A binder for calpain clp-1 from Rhabditida faces a mixed surface: helices and strands that expose oily side chains among charged ones. How can a small protein cover the oily parts without stranding a charge?

The target sequence, possibly a single domain, is: MEICNLGPDVMDEIRQMTGVSVEEAGYKRWNARTHLGVWSGESAGGCRNYLNTFANNPQFGIEISGPDPEDADGLCTVIIAVLQKNRRELKPKGLDNLAIGFAVYEVDNIYGHLDRNFFATSKSIARSAAFINLREVTGRFRLPPGSYVIVPSTFEPGEEGEFMLRVFTNVTISSE

The starting binder, a 64-residue minibinder with three helices, is: DFSLESVLFFIIDYFLESPPEEKEERYRKFRKLMEKIRPYVSEDEKEEVDFFMHLLEQLYEQSQ

Predicted structure:
């Protein structure tokens, strides 16, 4: 079994700070999903204020399994982050960050593509606090187990860029 | 199985479970630790470290 090389002192420092090693903790596995996406042409749909194009944004389905029995409220912690992929040529100025955000919708299943009518009649269950010109926008949420679609977007339609969506949950994945 | 991501999540989880009076010190130590990790990992893994450093910062600020 191979452990990544983090440098000679890092694992010792972790042990000193926490009183346990990562190996000995038998650490619970966070479920991490990373998705790459692009806002370009028609898929640069803008935020929900632009209903005619919102559904054209890339859509990302996730399924959240039931929580550990130790979570008394029946909810799961979900961390969602959208990072504008670095445009290396533009990074030194910082002026090219788009206003980005995301919305989360509860769905019956994660398959298929949600259309305009869905977004016209459905309210998001969670969303980033604002659309901001930052490299990354992050939110921490407590959500019931279920199926969800995350829609990362820029604020204005037609703004183009590459992005990364990251979703983290601290619950056991149901194997179905 | 055992990966950079697992180590970084261990740090985040430990931080989240920390008592309020210990969060500032633990934030500072973990941020420094992630900075120490960065030069030893691949370019793709540097992006992972940078993401977790930013995540730790946001969780700390939200806890204030």
């Amino acid at each position: 079994m191979e452990i990544c090389n983090l440098g000679p002192d890092v694992m010792d420092e972790i042990r000193q700070m926490t009183g346990v090693s990562v190996e000995e903790a038998g650490y619970k596995r966070w479920n991490a999903r990373t998705h790459l996406g692009v806002w370009s042409g028609e898929s640069a749909g803008g935020c929900r204020n632009y209903l005619n194009t919102f559904a054209n944004n890339p859509q990302f389905g996730i399924e959240i399994s039931g929580p550990d029995p130790e979570d008394a409220d029946g909810l799961c912690t979900v961390i969602i982050a959208v990072l504008q992929k670095n445009r290396r040529e533009l990074k030194p100025k910082g002026l090219d960050n788009l206003a980005i955000g995301f919305a989360v919708y509860e769905v019956d299943n994660i398959y298929g593509h949600l259309d305009r009518n869905f977004f016209a009649t459905s309210k998001s269950i969670a969303r980033s606090a604002a659309f901001i010109n930052l490299r990354e926008v992050t939110g921490r949420f407590r959500l019931p187990p279920g199926s969800y679609v995350i829609v990362p977007s820029t604020f204005e339609p037609g703004e183009e860029g590459e992005f990364m969506l990251r979703v983290f949950t601290n619950v056991t994945i149901s194997s179905e | 199985d055992f990966s950079l991501e697992s180590v970084l999540f261990f740090i985040i989880d430990y931080f989240l479970e920390s008592p309020p009076e210990e969060k500032e010190e633990r934030y500072r130590k973990f941020r420094k630790l992630m900075e120490k990790i960065r030069p030893y990992v691949s370019e793709d893994e540097k992006e992972e470290v940078d993401f977790f450093m930013h995540l730790l910062e946001q969780l700390y600020e939200q806890s204030q």

All structures and binding outcomes here are computed, not measured. Mutations always refer to the binder, and a mutant is carried forward only if it improves on the best design so far.

Problem. Determine whether the L33->F, E48->A mutant retains, exceeds or falls short of the starting design's predicted binding.

Solution. It roughly retains it. The pose shifts, and F33 on the second helix keeps target V10 and I14 while trading target E13 for V22. A48 on the third helix gives up a salt bridge to target R166, which suggests that this bridge is dispensable.

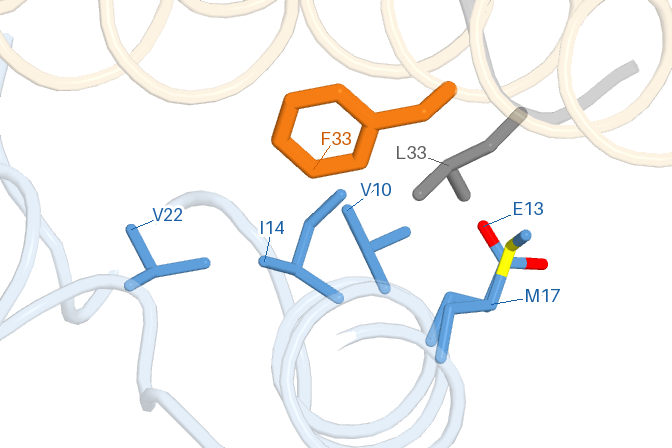
L33->F beside target V10, I14 and V22, with the old side chain gray, the new one orange and target residues blue. Each close-up shows one of several predicted models, with close polar atoms joined by dashes; some don't hold up in repeat predictions, and the text doesn't count them.

Problem. What is the net effect on predicted binding of L33->I with Y40->L?

Solution. Essentially none. I33 slides from target V10 toward M17, and L40 keeps target L6 but loses G7 and P8. Position 33 seems to accept differently shaped hydrophobic side chains.

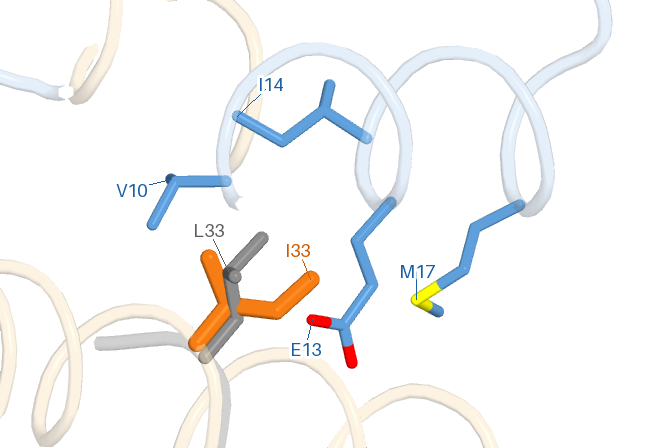
L33->I with target V10, E13, I14 and M17.

Problem. Does F2->L with L33->K strengthen the binder's modelled hold?

Solution. No, it weakens, and the binder cannot be placed reliably. F2, in the opening loop, lies against target I3, V22 and E23. Shrinking it may hurt, as may bringing lysine's charge to oily target V10 and I14.

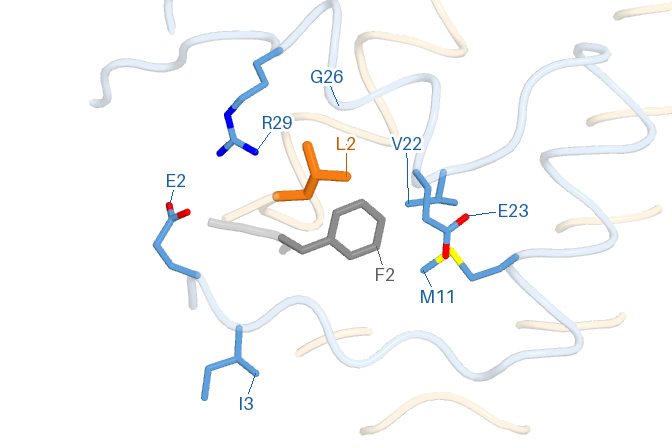
F2->L near target I3, V22 and E23.

Problem. Determine whether S3->A with E47->V retains, exceeds or falls short of the starting design's predicted binding.

Solution. It approximately retains it. Position 3 only grazes the target's first residues, and position 47 has no lasting partner before or after, so little change is unsurprising.

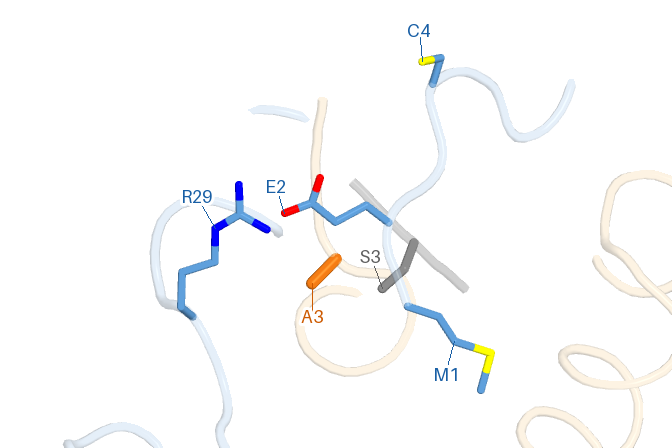
S3->A near target M1, E2 and C4.

Problem. What is the net effect on predicted binding of F2->Y, S6->Q, F9->L and K29->R?

Solution. A large gain, making this the best design so far. On the first helix, S6 merely brushes target Y27, whereas the longer Q6 lies along target G26 to K28 and hydrogen-bonds to the backbone of target R29 and W30. Y2 bonds to the backbone of target C4. L9 keeps target W30 and F168 but loses A32, and R29 stays against target M17. Glutamine's reach is an attractive explanation, though no mutation is isolated.

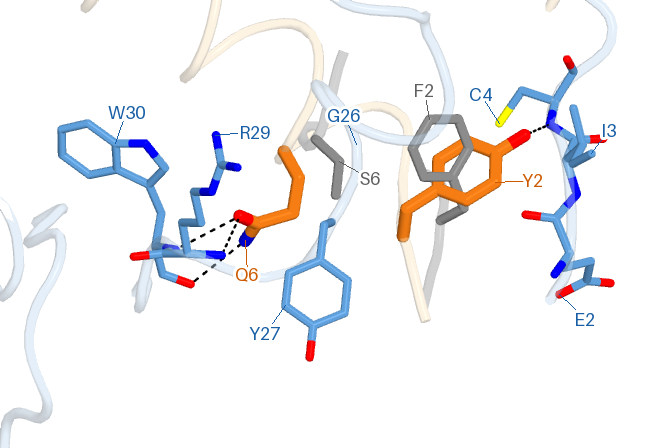
F2->Y and S6->Q with target C4, G26, Y27, R29 and W30.

Problem. Does the combination E5->M, L16->N, E48->I and Q62->R strengthen the modelled hold?

Solution. No, it becomes far weaker, with no dependable pose. E5 and E48 both pair with target R166, so that arginine may now be stranded. L16's contact with target R140 and Q62's hydrogen bond to the backbone of target T138 are also at risk.

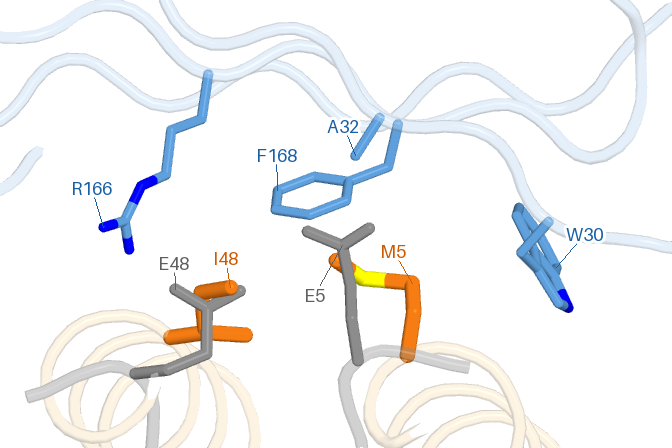
E5->M and E48->I near target R166 and F168.

Problem. Determine whether E5->G, I37->V, E48->K and F51->V retain, exceed or fall short of the predicted binding of the best design so far.

Solution. They fall far short, and the placement is uncertain. Target R166 again loses its acidic partners and may repel the lysine. Valine probably covers less than F51 does of target A81, L83 and F168, or than I37 does of target L6 and V10.

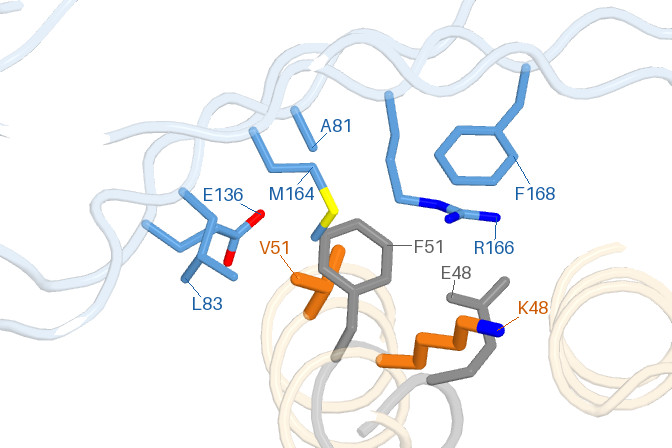
F51->V and E48->K with target A81, L83, R166 and F168.

Problem. What is the net effect on predicted binding of L4->G, I37->F and L59->M?

Solution. A net loss. F37 keeps target L6 and V10, and M59 reaches target T138. G4 trades contact with target C4 for a backbone hydrogen bond to target I3, while binder Y2 loses target C4 and G26. Glycine's flexibility may unsettle this end of the binder.

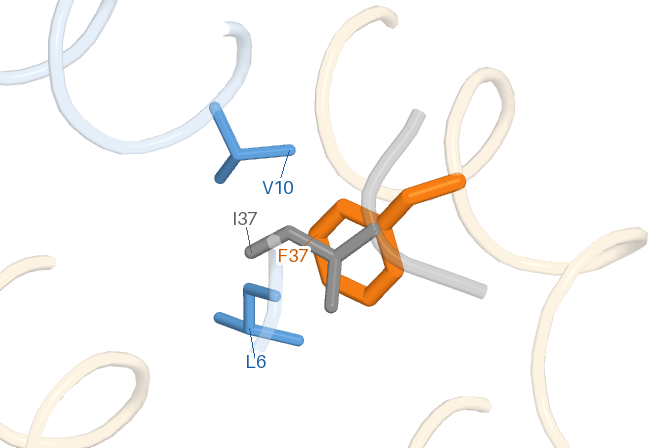
I37->F against target L6 and V10.

Problem. Does the combination F10->L, E17->V and F51->V strengthen the modelled hold?

Solution. No, it is much weaker, and no trustworthy pose emerges. F10 sits among target T18, V20 and A25, while E17 only skims target R140. Replacing both F10 and F51 with smaller side chains plausibly leaves gaps on the helical and strand surfaces alike.

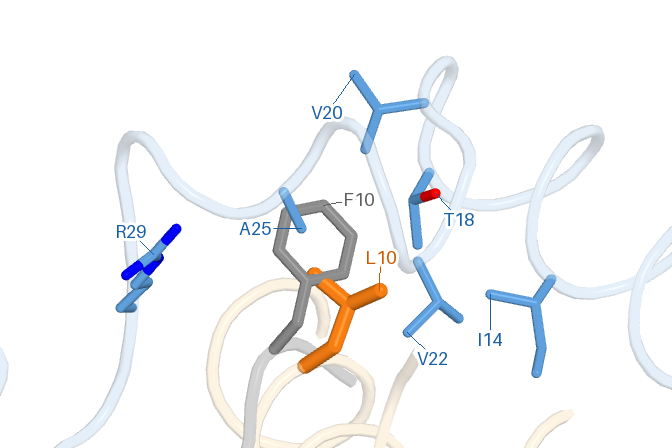
F10->L among target T18, V20 and A25.

Problem. Determine whether L16->F, H54->N and L59->F retain, exceed or fall short of the predicted binding of the best design so far.

Solution. They exceed it and are carried forward. F59 settles against target G139 and R140, where leucine hardly reaches. F16 keeps target R140, and N54 preserves the hydrogen bond to target E136. Binder D13 gains a salt bridge to target R140. Aromatic rings suit arginine's flat, charged end, which may contribute.

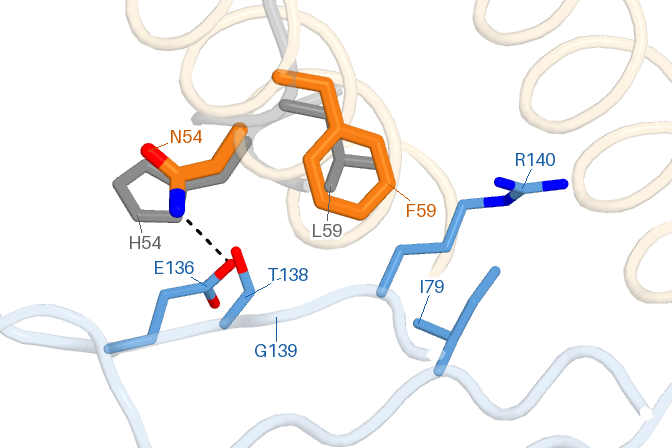
L59->F and H54->N with target E136, G139 and R140.

Problem. What is the net effect on predicted binding of Q6->R, L33->D and F51->W?

Solution. A large loss, with no credible pose. Arginine may not reproduce Q6's bonds to the target backbone, aspartate brings charge to oily target V10 and I14 beside acidic E13, and tryptophan may crowd F51's site. Any could be responsible.

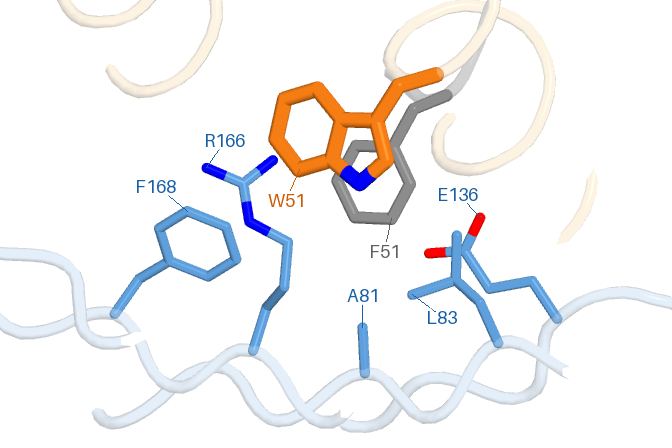
F51->W near target A81, L83, E136 and F168.

Problem. Does D13->E with I37->M strengthen the modelled hold?

Solution. Yes, and both are kept. Binder E13 retains aspartate's contact with target W30 and salt bridge to target R140, and its longer chain now also rests against that arginine. M37 keeps target L6 and V10, and binder Y40 regains target L6. A closer fit at either position could explain the gain.

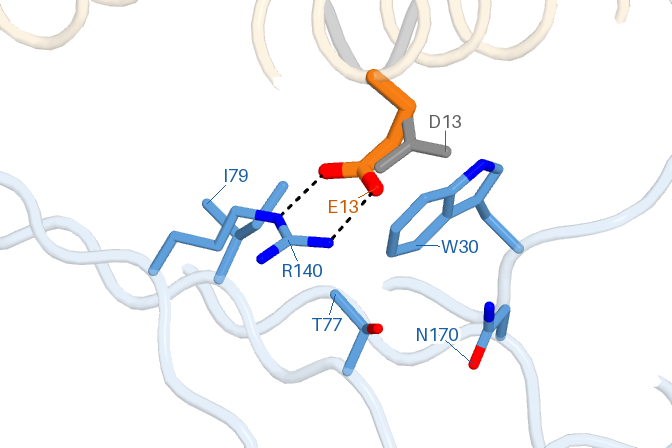
D13->E with target W30 and R140.

Problem. Determine whether Y2->L with R29->L retains, exceeds or falls short of the predicted binding of the best design so far.

Solution. It falls short. L2 meets target V22 and E23, although Y2 here only grazes target M1. L29 keeps target M17 but cannot form the salt bridge to target E13, which binder K36 takes over. Binder Q6 loses target G26, K28 and its bond to the backbone of target R29, perhaps the costlier change.

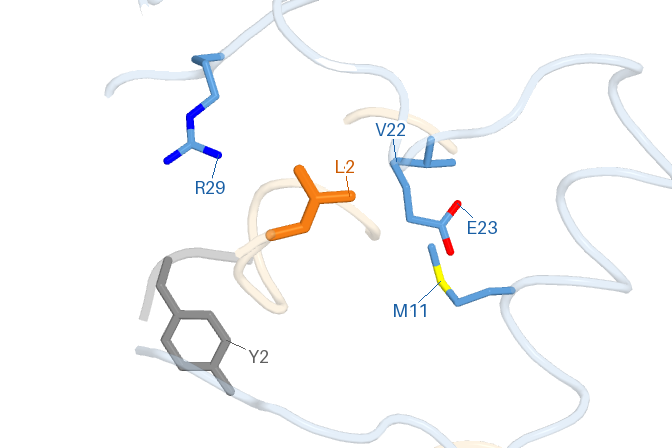
Y2->L near target V22 and E23, with the old binder laid onto the new pose.

Problem. What is the net effect on predicted binding of F10->I, F51->A and N54->K?

Solution. A large loss, and the pose is unresolved. Both phenylalanines shrink again, probably uncovering hydrophobic target surface. Lysine could in principle pair with target E136, N54's partner, but it does not rescue this mutant.

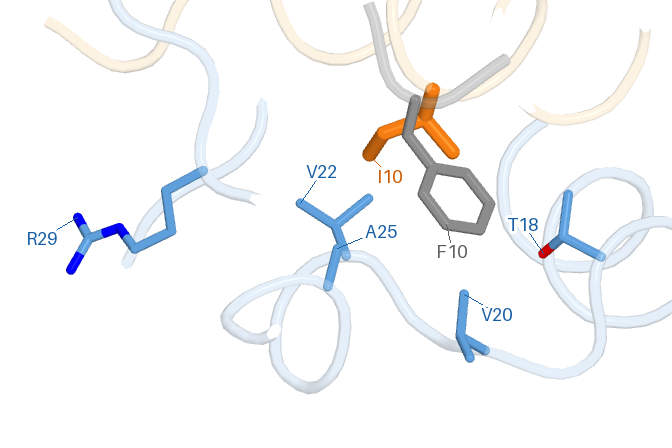
F10->I among target T18, V20 and A25.

Problem. Does D1->H with S3->D strengthen the modelled hold?

Solution. Yes, and this becomes the best design so far. D1 has no lasting partner, whereas H1 lies against target E2 and C4. D3, like serine, stays marginal. Binder L4 gains a backbone hydrogen bond to target M1, and binder E5 reaches target F168. Removing an acid near target E2 may help the two chain ends meet.

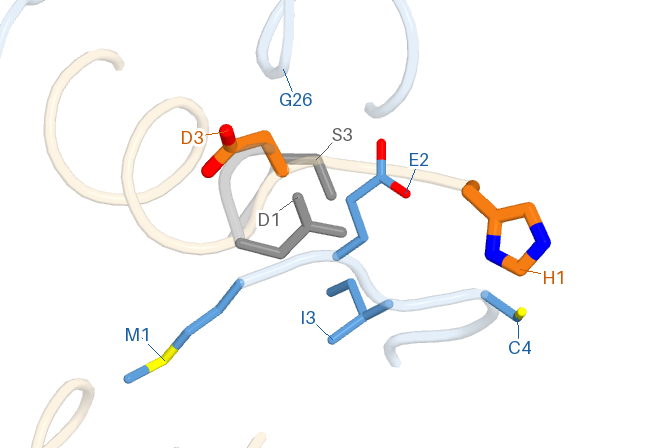
D1->H and S3->D near target M1, E2 and C4, with the old binder laid onto the new pose.

Problem. Determine whether E5->I with F51->W retains, exceeds or falls short of the predicted binding of the best design so far.

Solution. It falls short. I5 loses the salt bridge to target R166 and scarcely meets target F168. W51 gains a hydrogen bond to target E136 but loses target L83, and binder L4's bond to target M1 disappears. The new bond apparently does not repay these losses.

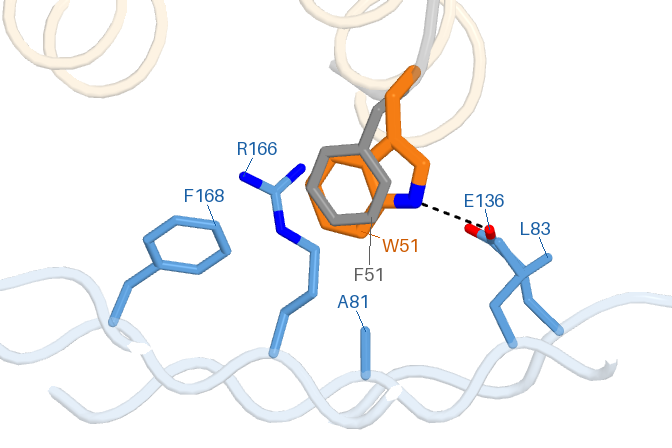
F51->W with target A81, L83, E136, R166 and F168.

Problem. What is the net effect on predicted binding of L33->G with N54->K?

Solution. A net loss. G33 abandons target V10 and I14, and K54 touches target E136 without forming a salt bridge. Lost hydrophobic cover is a likely cause, and glycine may also loosen the helix.

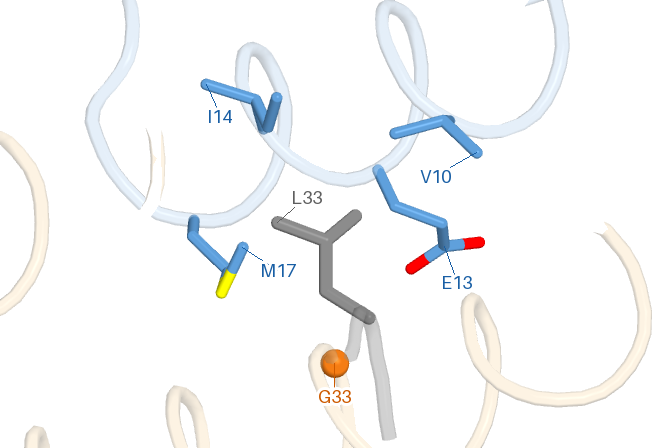
L33->G with target V10, E13, I14 and M17.

Problem. Does the combination V7->P, F10->Y, Y14->L and E45->A strengthen the modelled hold?

Solution. No, it weakens greatly. Y10 loses target V20 and A25, perhaps because its hydroxyl suits them poorly, and L14 cannot make tyrosine's hydrogen bond to the backbone of target M17. P7 keeps target A25 and adds I3, but may distort the first helix. A45 still touches target M1.

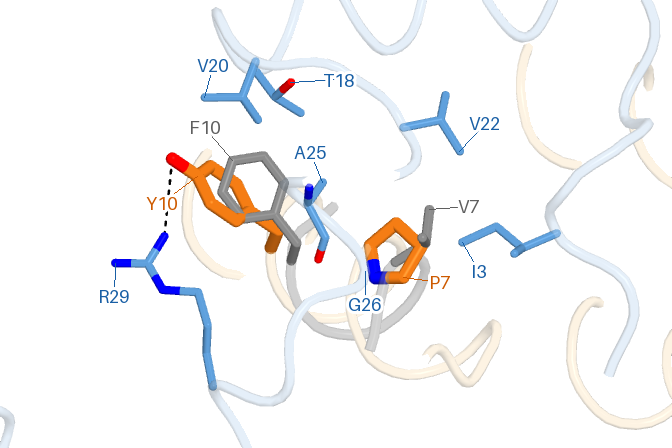
F10->Y and V7->P with target I3, T18, V20 and A25.

Problem. Determine whether V7->I, E45->Q and L55->M retain, exceed or fall short of the predicted binding of the best design so far.

Solution. They exceed it and are kept. The larger I7 adds target V22 to A25. Q45 keeps target M1 and hydrogen-bonds to the backbone of target E2, an approach probably easier without a negative charge. M55 keeps target I79 and T138, while binder F59 gains target T138 and G139. The credit cannot be divided.

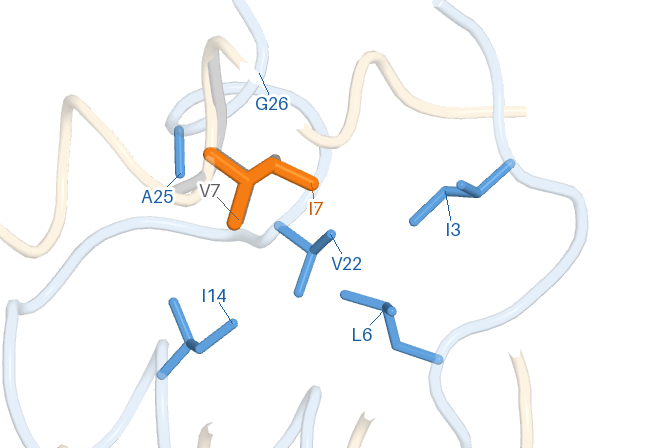
V7->I with target V22 and A25.

This mutant is the best overall, with a confidently modelled interface and far better predicted binding than the starting design.

Its sequence is: HYDLEQILLFIIEYFFESPPEEKEERYRRFRKLMEKMRPYVSEDQKEEVDFFMNMLEQFYEQSQ

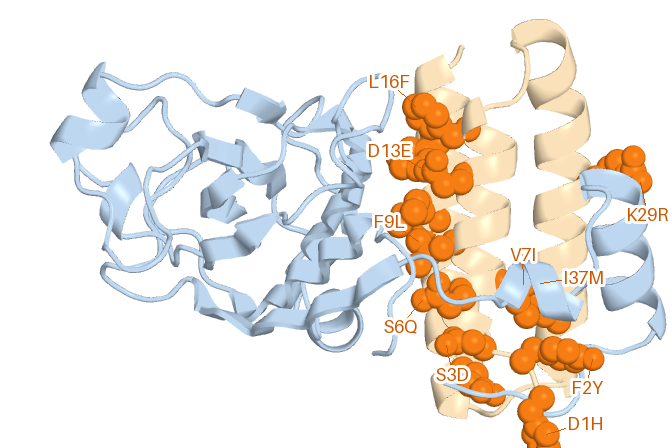
The final complex, with the target pale blue, the binder pale orange and side chains that differ from the start as orange spheres.

What does this target want? The predictions favor hydrophobic cover on both surfaces, though the evidence comes from combined mutations. Against the target's helices, they favor phenylalanine at binder position 10, isoleucine at 7, a sizeable nonpolar residue at 33 and methionine at 37. Against its strands, they favor phenylalanine at 51 and 59 and methionine at 55.

Around this core, they favor glutamine at binder positions 6 and 45 and tyrosine at 2 and 14 to engage the target backbone, with histidine at 1 beside the target's chain end. Charges are best paired: binder E5 with target R166, binder E13 with target R140 alongside binder F16, and binder R29 with target E13.

The predictions disfavor mutants that replace binder F10 or F51, put a charge or glycine at 33, strip the acid from 5, or bring glycine or proline into the first helix.